The starting design is an 86-residue minibinder that lays its second and third helices against a DUF1654 domain-containing protein from Pseudomonadaceae.

Target sequence: MDQLMFASPLSPPSPFPSPTATRFDLLTQRIHRQVNSSAAQERRRTVISRLPGERVDDWDKLLDQLEVEESVRLTRLDGGAIQLCWTNQHRSCHT

Starting binder: SREAIIEVLRKLIEVLKKKDEETEMMAKIVKKYLRRGLDADELLIRIIRFLRRKGVPSPLPDGDYSLSEEEVEVIRDELRAWAEAN

The two are predicted to dock like this:
Amino acid sequence: MDQLMFASPLSPPSPFPSPTATRFDLLTQRIHRQVNSSAAQERRRTVISRLPGERVDDWDKLLDQLEVEESVRLTRLDGGAIQLCWTNQHRSCHT
Amino acid sequence: SREAIIEVLRKLIEVLKKKDEETEMMAKIVKKYLRRGLDADELLIRIIRFLRRKGVPSPLPDGDYSLSEEEVEVIRDELRAWAEAN
Repeated sequence: MDQLMFASPLSPPSPFPSPTATRFDLLTQRIHRQVNSSAAQERRRTVISRLPGERVDDWDKLLDQLEVEESVRLTRLDGGAIQLCWTNQHRSCHT
Repeated sequence: SREAIIEVLRKLIEVLKKKDEETEMMAKIVKKYLRRGLDADELLIRIIRFLRRKGVPSPLPDGDYSLSEEEVEVIRDELRAWAEAN
């Protein structure tokens, strides 16, 4: 069964950092890369956390962007990490 | 308190009138929570943090909340009224 990279909960899938990339853009790119890793895509699950140097407001905005997707669930873990789960909305046998 | 929660929700509703991309995303999140059985503690924190990012003062601080059943019902009633009108 093929995994659909399109199940990513993040909108901007740019592979190239812009010279004008904001701190939010860099955060988004980091999480997008983790979500799209083979391990995360196979499990439809990964644990994300805010790194030192990332702004709390940027982190909260990212969590909202993830939460807006109907298929996404965020679970707060001890210590402030977030378990991110999502479902693939398109099974291979559906049209 | 009940009064502070109502103020937060009224400020949210006013901000959502802007209908820009970020406010449309928050509107979708609110409606998602209403459909899935309201987790009011989590939704309130998201709203407070959203208002802070929009530069809107909130009478409630960022933090963890254990809302009473009355407070949950206030949130549910206000947001359902908003969702039916919008």

The site is an acidic target helix and the loop and strand that follow it. From binder helix 2, Met25, Lys28 and Ile29 gather around target Val68, while Lys32, Arg35 and Arg36 reach the loop at Glu70. From helix 3, Arg46, Arg49, Arg52 and Arg53 face the target's Asp57, Asp60, Asp64 and Glu67. Every structure and binding verdict here is computed, and none has been checked by experiment.

Round 1 combines Lys32Asn, Tyr33Arg and Arg52His, and as a result much of the predicted affinity is lost. In the parent, meaning the best design so far, Lys32 and Tyr33 both bond to target Glu67, and Arg52 pairs with target Asp57 and Asp60. The variant cannot be placed reliably on the target, and the blame cannot be divided among the three substitutions.

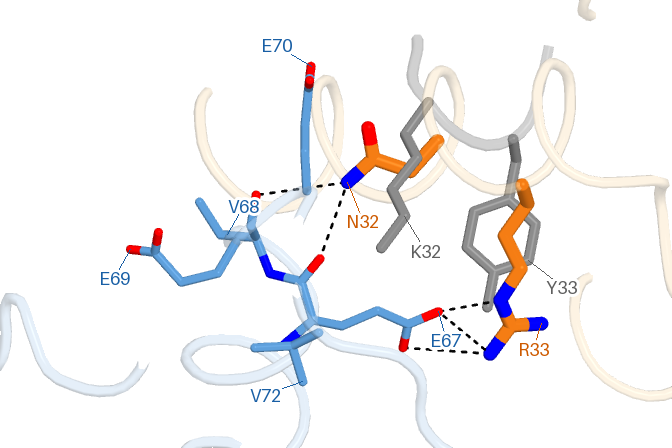
Lys32Asn and Tyr33Arg near target Glu67, Glu70 and Val72, with old side chains gray, new ones orange and target residues blue. Here and below, any dashes link polar atoms that lie close in one sampled model; the text counts only contacts that most of the models share.

Looking at Lys11Leu in round 2, the predicted binding verdict is neutral. Position 11 lies on binder helix 1, where neither lysine nor leucine keeps in touch with the target. The parent stays.

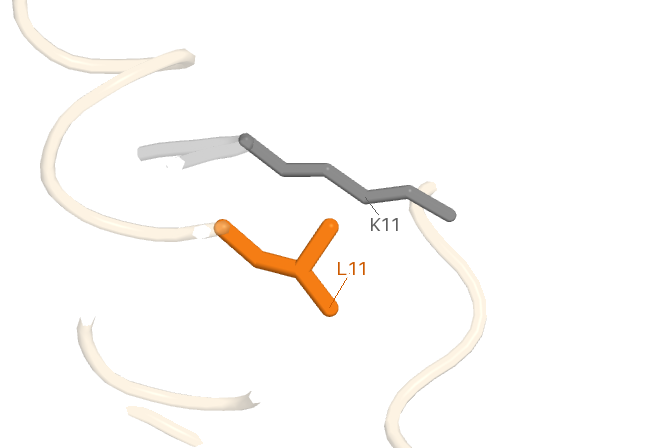
Lys11Leu, with no target residue near enough to draw.

Think of round 3's Arg35Lys as a downgrade to predicted binding. Either side chain forms a salt bridge from helix 2 to target Glu70, so charge alone does not explain it. Farther off, binder Arg52 loses its bridge to target Asp57, which may contribute.

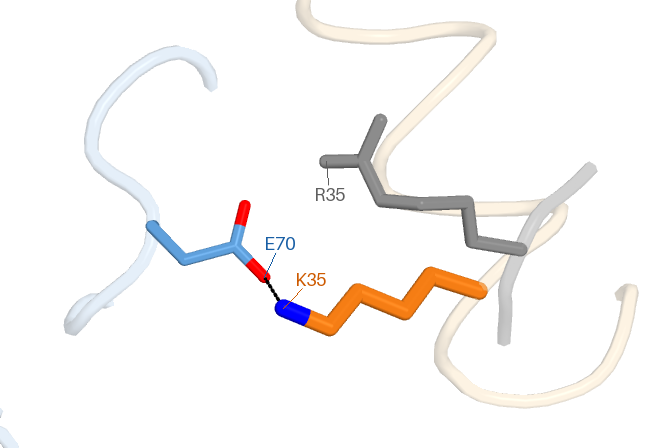
Arg35Lys beside target Glu70.

In the presence of Lys32Thr, round 4's substitution, modelled binding appears greatly diminished. The lysine pairs with target Glu67, rests against Glu70 and hydrogen-bonds to the backbone of Glu67, Glu69 and Val72. With threonine, no convincing arrangement of the complex emerges. Backbone carbonyls at the end of a helix welcome a positive charge, and threonine presumably lacks both the charge and the reach to serve them.

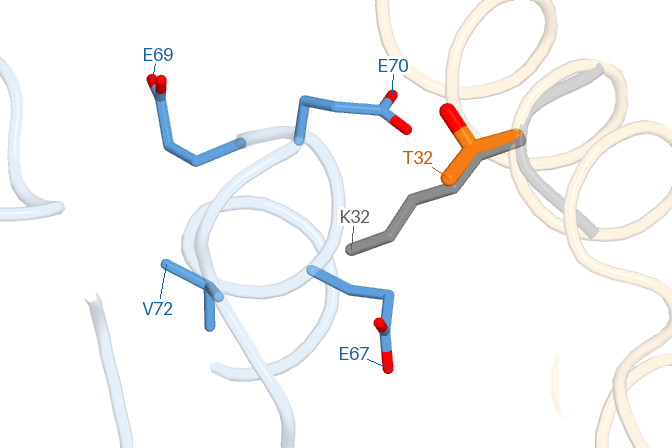
Lys32Thr laid onto the parent's pose, with target Glu67, Glu69, Glu70 and Val72.

According to the prediction for round 5, Arg49Gln makes the binder worse at holding the target. Glutamine still leans on target Asp60 from helix 3, but being neutral it gives up the salt bridge, the likely cost. Binder Arg36 also loses its hydrogen bond to the backbone of target Glu70, and a new contact between binder Ile45 and target Arg76 does not compensate.

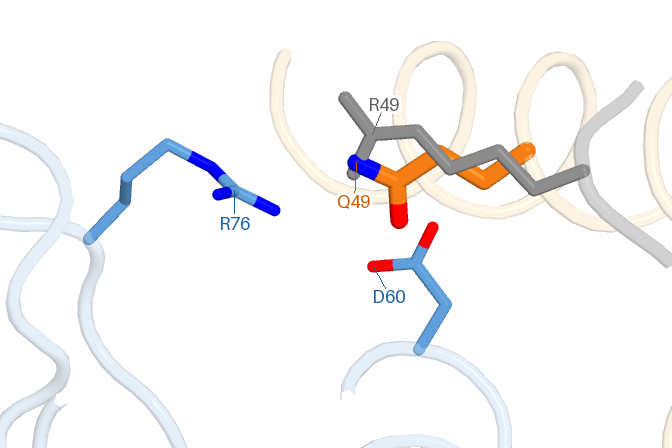
Arg49Gln with target Asp60 and Arg76.

If Glu42Phe goes ahead in round 6, the parent is expected to be outperformed as a binder. The glutamate on helix 3 forms a salt bridge with target Arg76, whereas phenylalanine settles against Leu74, Arg76 and Ile82 on the target's strands. Covering this largely nonpolar patch seems worth more than the charge pair. Binder Arg46 also gains contact with target Leu63, including a backbone hydrogen bond. Phe42 is carried forward.

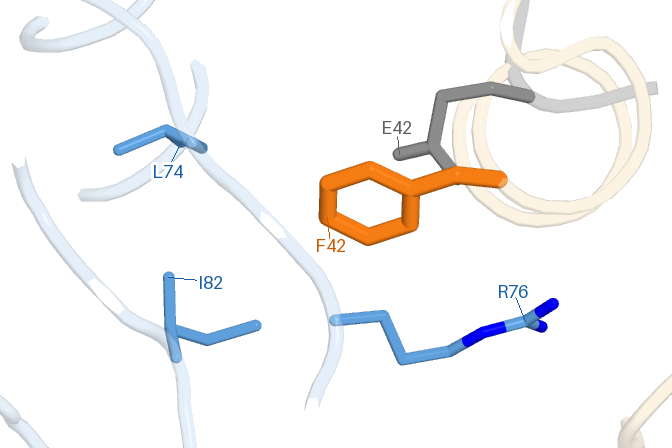
Glu42Phe with target Leu74, Arg76 and Ile82.

As a result of Ile29His in round 7, predicted affinity falls sharply. Isoleucine on helix 2 spans target Asp64, Glu67 and Val68, while histidine touches only Glu67 and hydrogen-bonds to it. Binder Tyr33 lets go of that glutamate, and binder Arg46 trades its bond to target Leu63 for contacts with Asp60. In this parent, histidine seems to unsettle its neighbors.

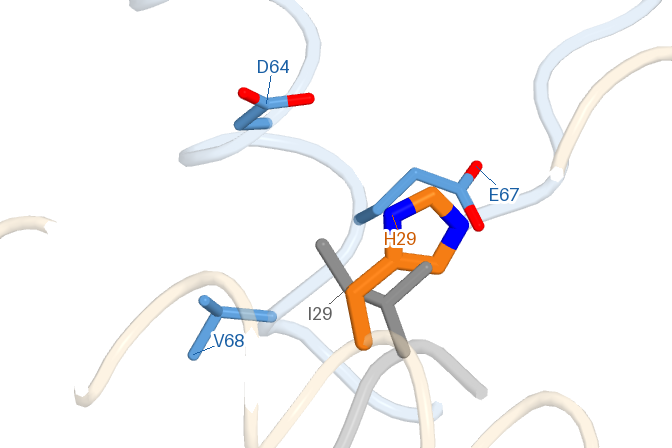
Ile29His with target Asp64, Glu67 and Val68.

For Arg53His in round 8, the computed verdict is strongly unfavorable. Arginine stretches from helix 3 along target Asp57 and Asp60 and pairs with Asp64. Histidine, shorter and mostly uncharged, makes no lasting contact, which suggests that this acidic stretch needs a long, positive side chain.

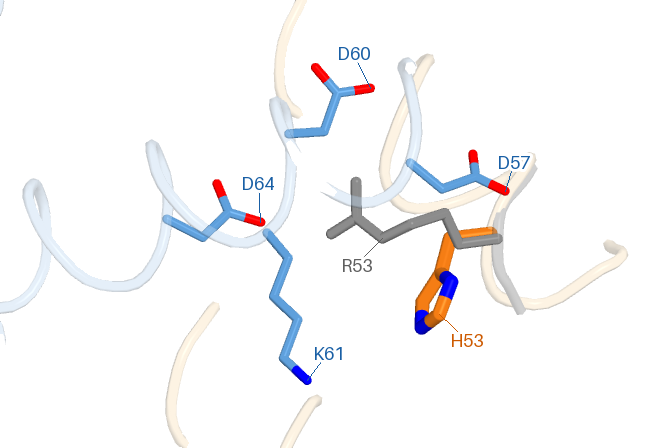
Arg53His with target Asp57, Asp60, Lys61 and Asp64.

Think of Arg46Leu, in round 9, as a large downgrade to modelled binding. This helix 3 arginine bridges both Asp64 and Glu67 on the target and hydrogen-bonds to the backbone of Leu63. Leucine only rests against Glu67, and binder Tyr33 loses its hold there too. Nonpolar contact is apparently a poor replacement for that polar network.

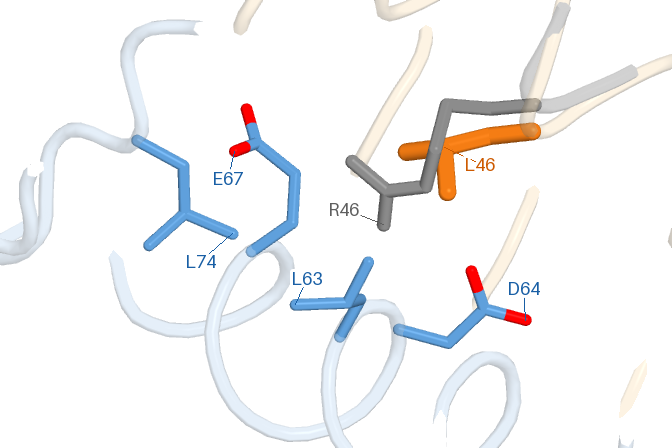
Arg46Leu with target Leu63, Asp64, Glu67 and Leu74.

In the presence of round 10's Met26His, Lys32Tyr and Asp41Tyr, predicted binding appears much diminished. In the parent, Met26 grazes target Asp64, Lys32 grips the target loop and Asp41 pairs with target Arg76. The variant finds no dependable position. Round 4 makes the missing lysine a suspect, although the other substitutions may add to the harm.

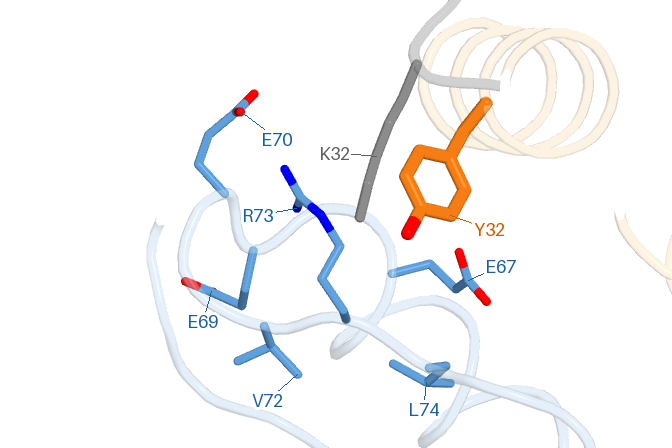
Lys32Tyr with target Glu67, Glu69, Glu70 and Val72.

According to the prediction, round 11's Met25Asp makes the binder better at holding the target. Methionine on helix 2 touches target Gln65 and Val68, and aspartate keeps only Val68. Binder Lys28 and Tyr33 also lose their contacts with target Val68 and Glu67, respectively. The contacts do not explain the gain, but Asp25 joins the parent.

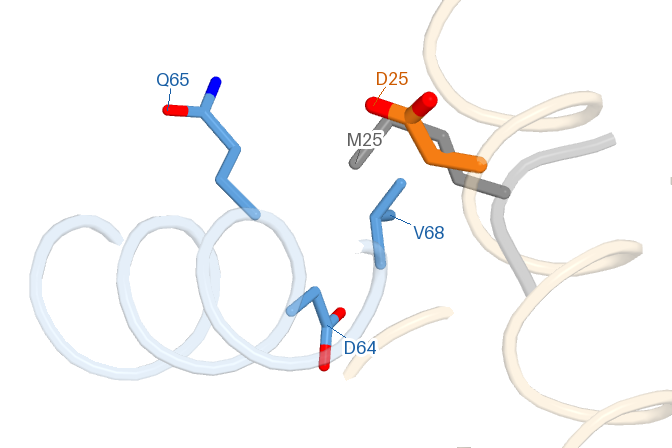
Met25Asp with target Asp64, Gln65 and Val68.

If Ile29His, Leu38Gln and Phe42Trp go ahead together in round 12, the parent is predicted to be outperformed. Phe42 at this stage touches target Leu74 and Arg76, and the larger tryptophan covers Thr75 and Ile82 as well. His29 keeps only target Glu67 of isoleucine's partners, and Gln38, in a binder loop, drops leucine's faint contact with target Arg73. Binder Arg36 now lies against Arg73 and bonds to the backbone of target Val72.

All three substitutions are carried forward. The broader ring is a tempting explanation, but none is tested alone on this parent. Ile29His, so costly in round 7, is at least tolerated in this new setting.

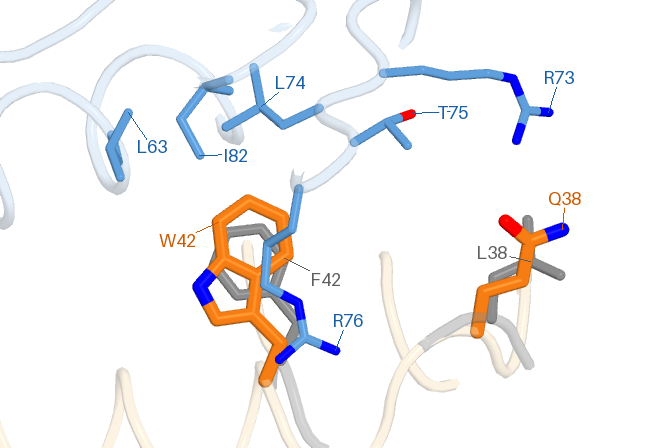
Phe42Trp and Leu38Gln with target Arg73, Leu74, Thr75, Arg76 and Ile82.

As a result of Lys32Asn, Asp39Trp and Phe50Asn in round 13, a great deal of computed affinity is lost. Binder Asp39 only brushes target Arg76, and binder Phe50 has no regular partner across the interface, though it may support the fold. The variant yields no trustworthy complex. Losing Lys32's bonds to the target loop is again a plausible cause, but is not isolated.

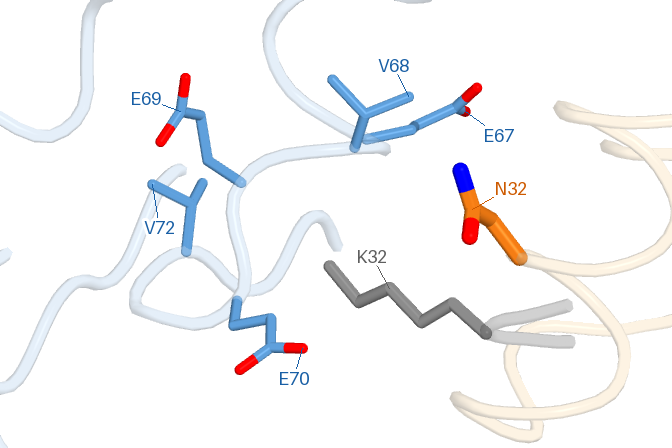
Lys32Asn with target Glu67, Glu69, Glu70 and Val72.

Looking at Trp42Glu in round 14, the predicted verdict is heavily unfavorable. Restoring the original glutamate exchanges the ring's broad contact with the target strands for a salt bridge to Arg76. Binder Asp41 loses its bridge to that arginine, while the binder's own Asp64 gains one. Despite further new polar contacts, the result agrees with round 6: this patch seems to prefer an aromatic ring.

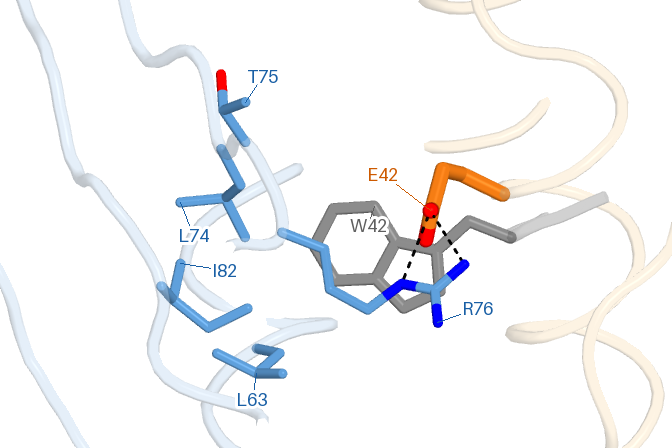
Trp42Glu with target Leu74, Thr75, Arg76 and Ile82.

Think of round 15's Arg46Val as a severe downgrade to expected binding. Valine cannot reproduce arginine's bonds to target Leu63, Asp64 and Glu67, and the binder's placement becomes uncertain. As with leucine in round 9, the loss of charge and hydrogen bonding is the likely reason.

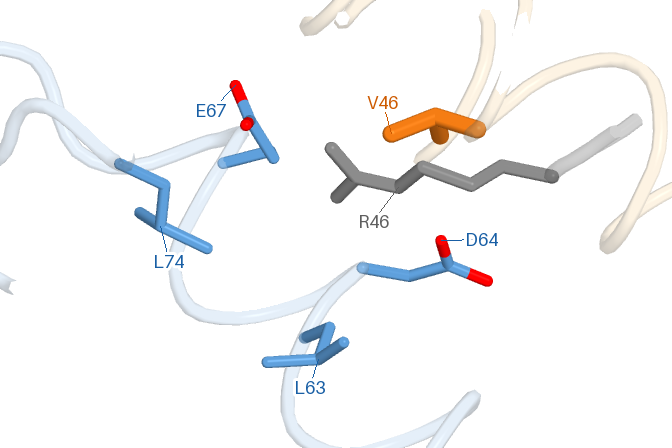
Arg46Val with target Leu63, Asp64, Glu67 and Leu74.

With Leu12Phe, His29Ile and Trp42Glu present in round 16, modelled binding appears far weaker. Binder position 12, on helix 1, stays off the interface either way. Ile29 regains target Asp64 and Val68, while Glu42 again keeps only a bridge to target Arg76. Judging by round 14, removing the tryptophan could account for the drop, and restoring isoleucine does not rescue this combination.

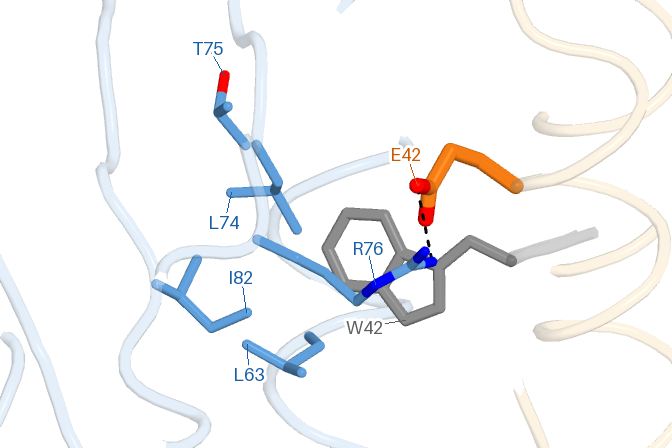
Trp42Glu beside target Leu63, Leu74, Thr75, Arg76 and Ile82.

According to the prediction for round 17, Met26Arg, Arg36Asn and Gln38Leu make the binder much worse at holding the target. Arg26 adds a salt bridge to target Asp64, and position 38 remains out of contact. Asn36, however, loses all of arginine's hold on target Glu70, Val72 and Arg73, and binder Lys32 and Asp41 lose their salt bridges. Position 36 is the likeliest cause, though it is never changed alone.

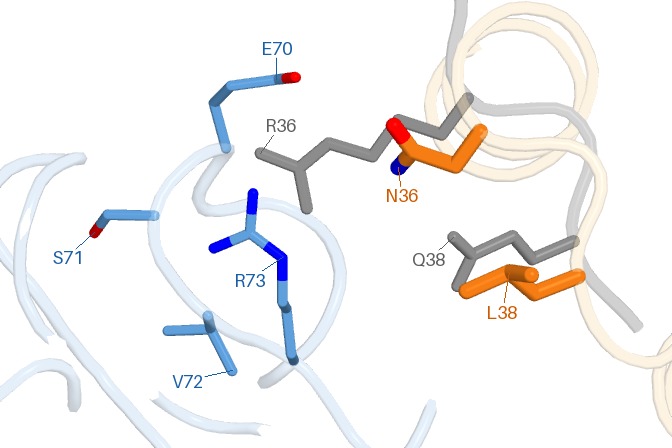
Arg36Asn and Gln38Leu with target Glu70, Ser71, Val72 and Arg73.

The best design overall comes from round 12. It differs from the start by Met25Asp, Ile29His, Leu38Gln and Glu42Trp, and is predicted to bind far better, with a confidently modelled interface.

Final binder: SREAIIEVLRKLIEVLKKKDEETEDMAKHVKKYLRRGQDADWLLIRIIRFLRRKGVPSPLPDGDYSLSEEEVEVIRDELRAWAEAN

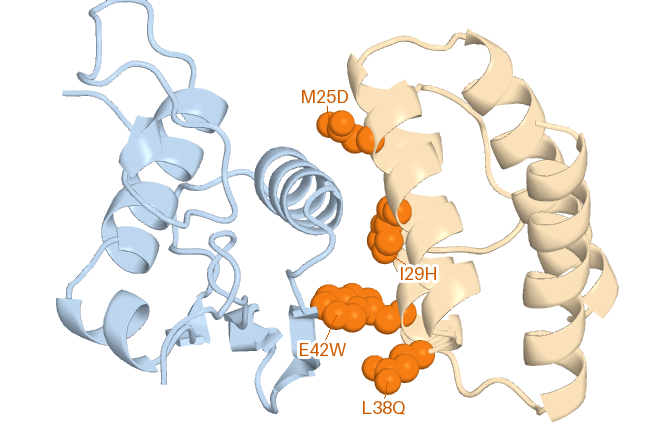
The final complex, with the target pale blue, the binder pale orange and side chains that differ from the start as orange spheres.

Against this target, the predictions favor long, positive side chains along the acidic helix and loop. On the binder, that means Lys32 to meet the backbone where the target helix ends, Arg46 between target Asp64 and Glu67, and Arg53 reaching Asp64. Replacing any one alone carries a large predicted cost. Arginine is also preferred at binder positions 35 and 49, and probably at 36. Over the target's Leu74, Arg76 and Ile82, the predictions favor an aromatic ring at binder position 42, where phenylalanine and tryptophan each beat glutamate.

The substitutions to avoid are those that shorten or neutralize these positive residues, or trade the ring for a salt bridge. There is more freedom near target Val68, where binder position 25 does better with aspartate than methionine for no evident reason. Histidine at binder position 29 calls for caution, since its predicted effect alone is harmful and it enters the best design only alongside other substitutions.